Mutating a Minibinder Against Bacterial Calpastatin

The target is a bacterial calpastatin, with the sequence: MSEDPFDLGRFVEAQDHVYPTVLTELRAGAKRSHWIWFVFPQMRGLGHSAPAHRFGISSLAEADAYLQHPVLGSRLRECAGLLLAVDGRTATEIFGHPDDLKVRSSMTLFARVDRDPVFRAVLDKFYDGCEDPATLELFG

The starting binder has the sequence: RREFREFRRERDEFAERPPPEQREEFEEMMEDFDQFEREVPNSPDEPLDELIFRLFQDQLREFERRQ

Backbone model:
Amino acid sequence: MSEDPFDLGRFVEAQDHVYPTVLTELRAGAKRSHWIWFVFPQMRGLGHSAPAHRFGISSLAEADAYLQHPVLGSRLRECAGLLLAVDGRTATEIFGHPDDLKVRSSMTLFARVDRDPVFRAVLDKFYDGCEDPATLELFG
Amino acid sequence: RREFREFRRERDEFAERPPPEQREEFEEMMEDFDQFEREVPNSPDEPLDELIFRLFQDQLREFERRQ
């Protein structure tokens, strides 16, 4: 591994412990264990808890690197796709509060970084197409 | 779990008199921890759950130190 300037390894290490559980819970439409910060990451500065800071995305360059990462990008698209398949439940029912707000922030970030329609489709389905204004302000 | 009860007790003692400039940050930590605690299983702790709990503990100690 020659370089990891953003320390994306922190996400891989956290996810590797729980990723099968994440998939099971997303398929069921009900988050029951704790993984939101490193599976649906948001811009650093939006959450003030220590875990939100540790797993916060520092810049648009880091978000792009995250999506280009062969493991992390693939997993984020897979998770967003599974979320899109959930019918009959709101984001709050699936994720609980405040994790539902973290998913909105995460999908806002990645929808602006990449052309893959999956991220905007999550916003359309679960958030009435409404982006997170706090995330957009951090783009500066 | 005994560690979670001890954390809540310390958190609640700090919450009685948070400095105004720290209130928003403290309240966000409380919301995140409340959800985390609801989602931690009753089975043995995983290493990741312990890491996350330590992050909350360190943050609370930092709030107390700023006092």

All structures and outcomes here are computed predictions, and none has been confirmed by experiment.

Should E39->D be made in the binder, predicted recognition of the target continues essentially unaltered. Like the glutamate, the shorter aspartate forms a salt bridge with target K31 and rests against R32, S33 and H34. It also remains near the like charge of target D99, so both the attraction and the likely repulsion persist. The starting binder remains the working design.

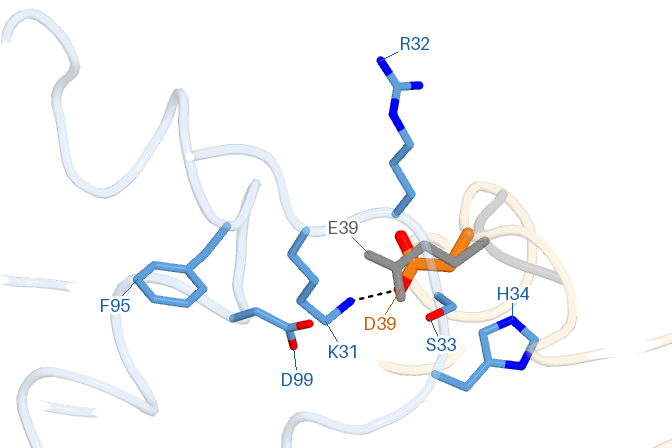
E39->D is shown with target K31, R32, S33, H34 and D99, with the old side chain gray, the new one orange and target residues blue. In every panel, a dashed line is a polar contact in that particular model; a bond that most other predictions lack is treated as absent in the text.

In the E13->A variant, predicted recognition is about equal to that of the working design. Position 13 lies in the binder's first helix, and neither side chain makes steady contact with the target. The mutation is not kept.

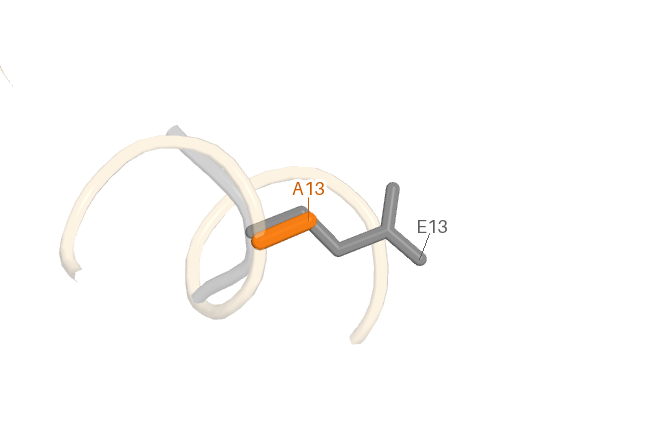
E13->A is shown with no target residue close enough to draw.

Together, F36->D, E46->D, L51->K and L55->E greatly reduce predicted target engagement, leaving no reliable model of the complex. In the working design, F36 of the second helix lies against target H34, and L55 of the third against P51 and R54, while E46 and L51 only graze the target. Replacing three hydrophobic side chains with charged ones plausibly costs packing, although no single mutation can be blamed. The set is discarded.

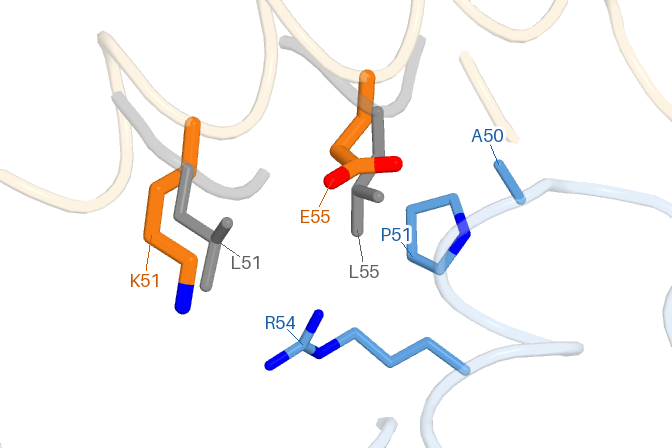
L55->E and L51->K are overlaid on the earlier pose beside target A50, P51 and R54.

With Q35->H, recognition is predicted to improve. The glutamine, in the second helix, packs against target P98 and D99 and hydrogen bonds to D99 and the F95 backbone. Histidine keeps these partners, adds packing against G96, and bonds to the backbone of H97 in place of that of D99. Its flat, polar ring may suit this loop by combining packing with hydrogen bonding. Elsewhere, binder R38 loses its bond to H97, and V40 gains a backbone bond to target R32. This variant becomes the working design.

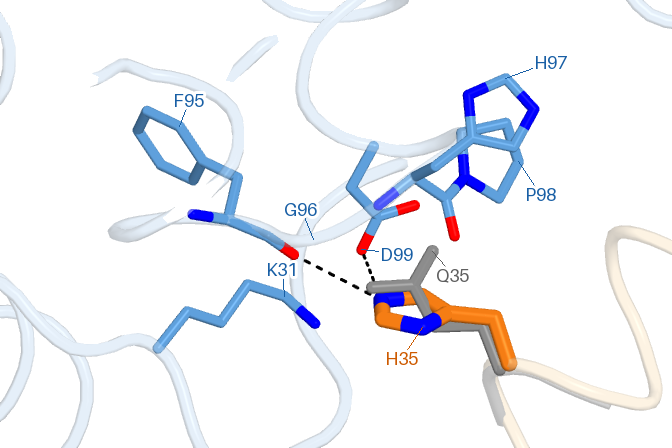
Q35->H is shown with target F95, G96, H97, P98 and D99.

In the E24->R variant, predicted recognition is far poorer than in the working design. The glutamate, in the second helix, has no steady target contact, and the arginine merely brushes target H48. Reversing the charge may disturb the local electrostatics, but the contacts do not explain so large a loss. E24 stays.

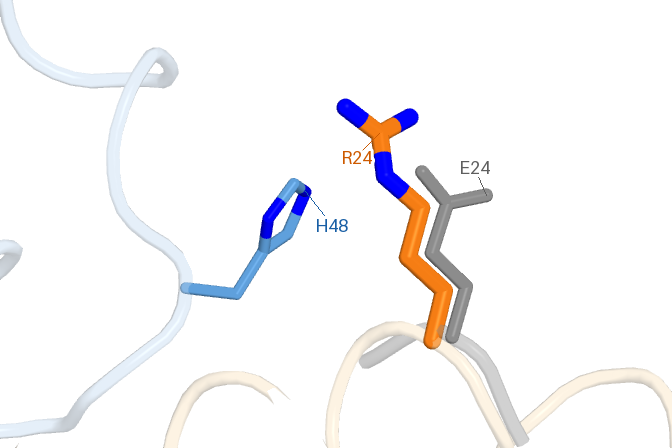
E24->R is shown beside target H48.

The predicted effect of V40->L is a large drop in engagement, with no dependable bound structure. V40, late in the second helix, meets target R32 through a hydrogen bond between their backbones. Leucine could make the same bond, so the difficulty may be its longer, differently branched side chain. Valine is retained.

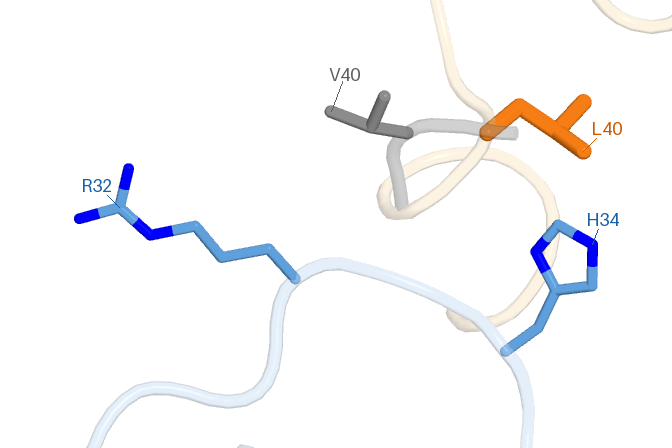
V40->L is shown with target R32 and H34.

Should R1->S, H35->Q, E39->Q and P47->R be made together, predicted recognition improves. Q39 trades the salt bridge with target K31 for a hydrogen bond and keeps its packing on R32, S33 and H34. Being neutral, it no longer sets a negative charge beside target D99, a plausible benefit. Position 35 returns to glutamine, still bonded to F95 and D99, while positions 1 and 47 have no steady contact before or after. Binder N42 now engages target R32, and the backbone bond from V40 is lost. The credit cannot be divided, and all four mutations enter the working design.

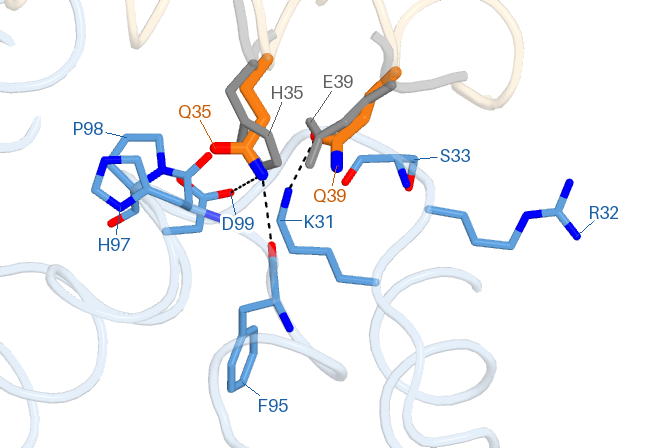
H35->Q and E39->Q are shown with target K31, R32, S33, F95, P98 and D99.

In the variant combining Q35->Y, Q39->Y, P44->N and F56->L, predicted recognition is far poorer, and the binder finds no convincing placement. The glutamines had hydrogen bonded to target F95, D99 and K31, and bulky tyrosines may not fit their sites. P44, in the loop before the third helix, had rested on target V18 and T21, and F56 on W37 and P51. Any of these changes could contribute, and none is kept.

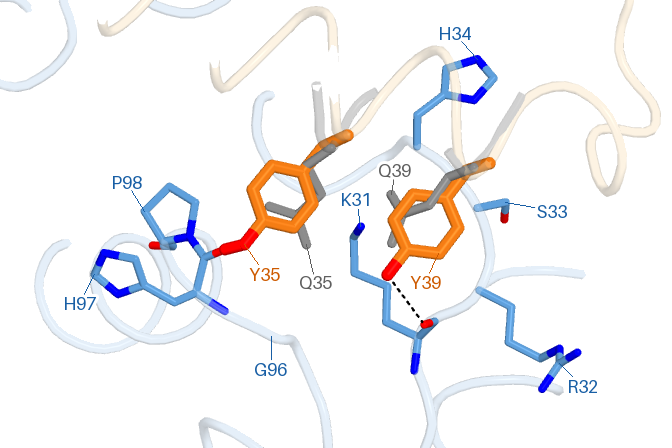
Q35->Y and Q39->Y are shown with target K31, R32, S33, H34, G96, H97 and P98.

The combination of E31->D, Q39->F, I52->A and L55->W sharply lowers predicted engagement and yields no trustworthy complex. Binder E31 had only a marginal contact. Phenylalanine cannot supply the hydrogen bond from Q39 to target K31, alanine offers target W37 much less surface than I52 does, and tryptophan may crowd the site of L55 against A50, P51 and R54. These explanations cannot be separated, and the working design stands.

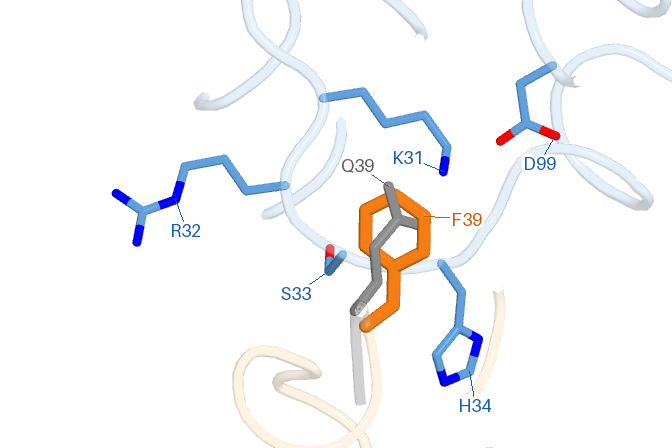
Q39->F is overlaid on the earlier pose beside target K31, R32, S33, H34 and D99.

If E16->K, E28->D, E31->L and N42->Y are made, recognition is expected to improve. Where binder E31 only skimmed target H97 and P98, leucine packs against P98, a sensible pairing of nonpolar surfaces. D28 preserves the glutamate's packing and backbone hydrogen bond at target H48. Y42 lies against target R32 and S33, as asparagine did, but gives up the bond to the R32 backbone. Position 16 stays out of contact. The leucine is an attractive explanation, though it is not tested alone. All four are carried forward.

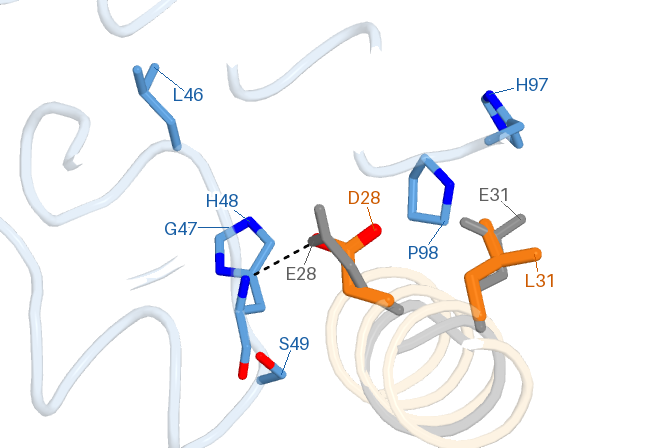
E28->D and E31->L are shown with target G47, H48, S49, H97 and P98.

In the E25->D, V40->N, D45->E and Q59->K variant, predicted recognition falls far below that of the working design, and the binding arrangement becomes uncertain. Q59, in the third helix, had hydrogen bonded to the backbone of target H48 and A50. Lysine can donate such bonds, but has a different reach and adds a charge. E25 had packed against target H48 and D45 against H17, with V40 just touching H34. The cause is unresolved, and the variant is dropped.

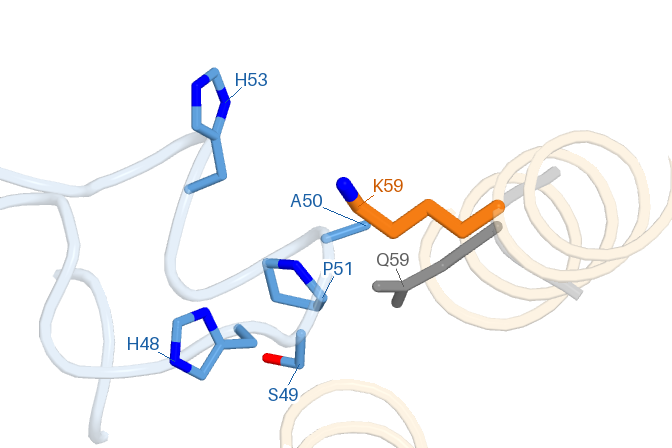
Q59->K is overlaid on the earlier pose beside target H48, S49, A50, P51 and H53.

E64->I leaves predicted engagement comparable to that of the working design. Near the end of the third helix, neither residue holds a contact with the target, so the added hydrophobic surface has no apparent partner. E64 is retained.

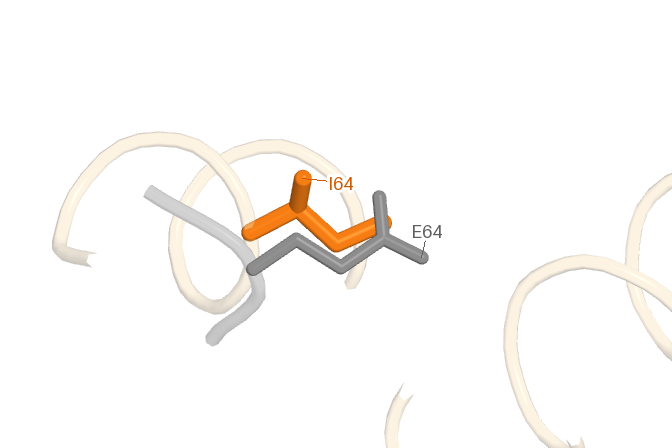
E64->I is shown with no target residue within drawing range.

Should M29->L, L31->Q, Q35->N and D45->V be made, predicted recognition deteriorates greatly, and no credible complex emerges. Asparagine keeps the amide of Q35 but may be too short to reach target F95 and D99. Glutamine at 31 replaces a nonpolar partner for target P98. D45 had packed on target H17, and M29 had lightly touched S49. Their separate effects are unknown, and all four are set aside.

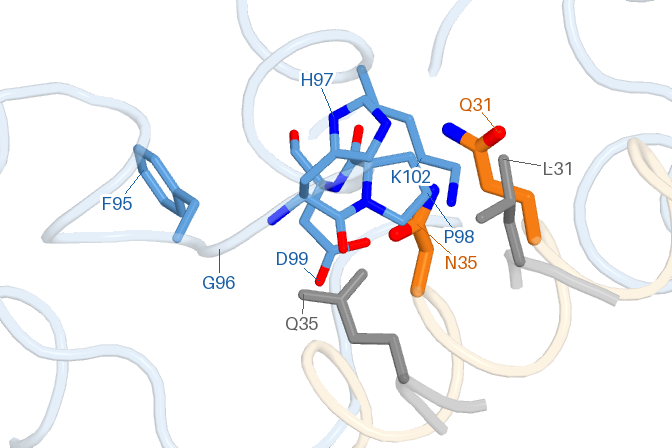
Q35->N and L31->Q are overlaid on the earlier pose beside target F95, H97, P98 and D99.

In the R11->A variant, predicted recognition is improved over the working design. Neither residue at this first-helix position contacts the target steadily, and the one change elsewhere is that binder D28 loses its bond to the backbone of target H48. The contacts therefore do not explain the gain. Alanine favors helices, so an indirect effect on the fold is possible. The mutation is adopted.

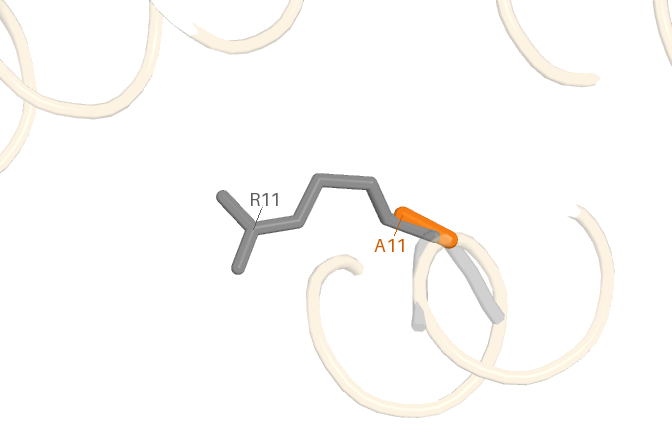
R11->A is shown with no target residue near enough to appear.

The predicted effect of E50->A on engagement is negligible. Although position 50 belongs to the third helix, which meets the target, neither glutamate nor alanine makes a lasting contact there. The working design is unchanged.

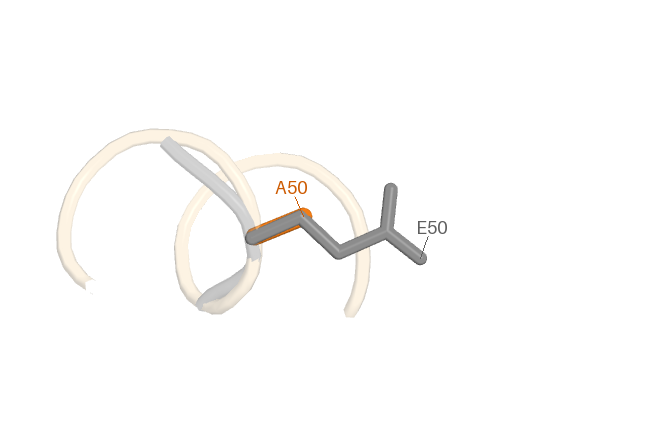
E50->A is shown with no target residue close enough to draw.

With D28->E, Y42->G, P44->V and F56->A, recognition is predicted to deteriorate severely, leaving the binder without a well-defined position. Alanine removes the ring that F56 lays against target W37 and P51, and glycine removes the one Y42 lays against R32 and S33. Valine replaces the proline at target V18 and T21. Since earlier working designs carry E28 at target H48, these other changes are the likelier causes. None is kept.

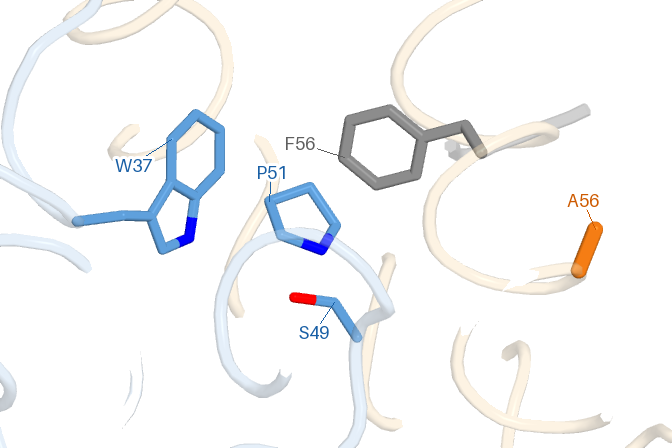
F56->A is overlaid on the earlier pose beside target W37, S49 and P51.

In the E24->Q, M29->Q, D32->I and L55->E variant, predicted recognition is far poorer, with no reliable bound model. D32, in the second helix, had hydrogen bonded to target W37 and S49 and formed a salt bridge with K102, none of which an isoleucine side chain can do. Glutamate at 55 brings a charge to the nonpolar surface of target A50 and P51. E24 had by now packed on target H48, and M29 had grazed S49. No one mutation is isolated, and the variant is discarded.

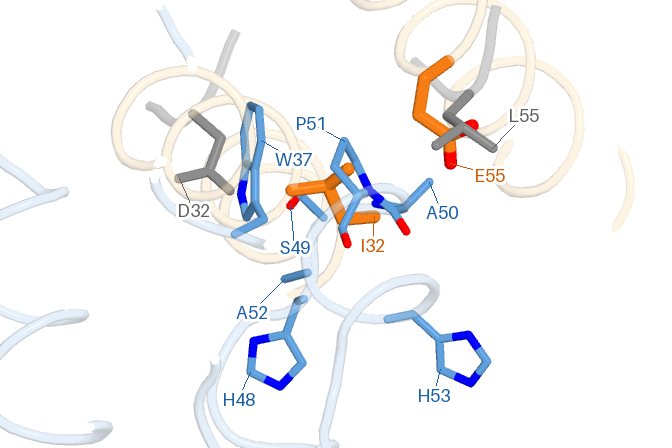
D32->I and L55->E are overlaid on the earlier pose beside target W37, H48, S49, A50 and P51.

The best design overall carries R1->S, R11->A, E16->K, E28->D, E31->L, E39->Q, N42->Y and P47->R. It is predicted to recognize the target far better than the starting binder, through a confidently modelled interface. Its sequence is: SREFREFRREADEFAKRPPPEQREEFEDMMLDFDQFERQVPYSPDERLDELIFRLFQDQLREFERRQ

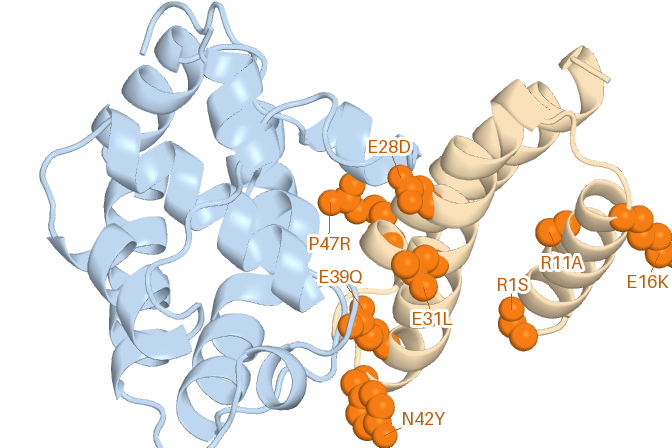
The final complex is shown with the target pale blue, the binder pale orange and the side chains that differ from the start as orange spheres.

The predictions favor a binder whose second helix presents a largely polar face. Acidic residues at 24, 25 and 28 meet target H48, and D32 links target W37, S49 and K102. Position 35 suits glutamine or histidine, which can hydrogen bond to target F95 and D99, and the best design has a neutral glutamine at 39, now also bonded to D99. Alongside these, L31 covers target P98, F36 meets H34 and W37, and Y42 lies against R32 and S33.

The following loop and third helix supply much of the nonpolar packing: P44 on target V18 and T21, L48 on A14, V18 and F38, I52 and F56 on W37, and L55 and F56 on P51. Polar residues complete the interface, with D45 and R47 bonded to target H17, D49 to H34, and Q59 to the backbone of H48 and A50.

The clearest mutations to avoid are arginine at 24 and leucine at 40, each predicted to be very costly alone. On the weaker evidence of combined mutations, the predictions also disfavor charging or shrinking the hydrophobic residues at 36, 52, 55 and 56, placing tyrosine at 35 or an aromatic residue at 39, and giving up D32 or Q59.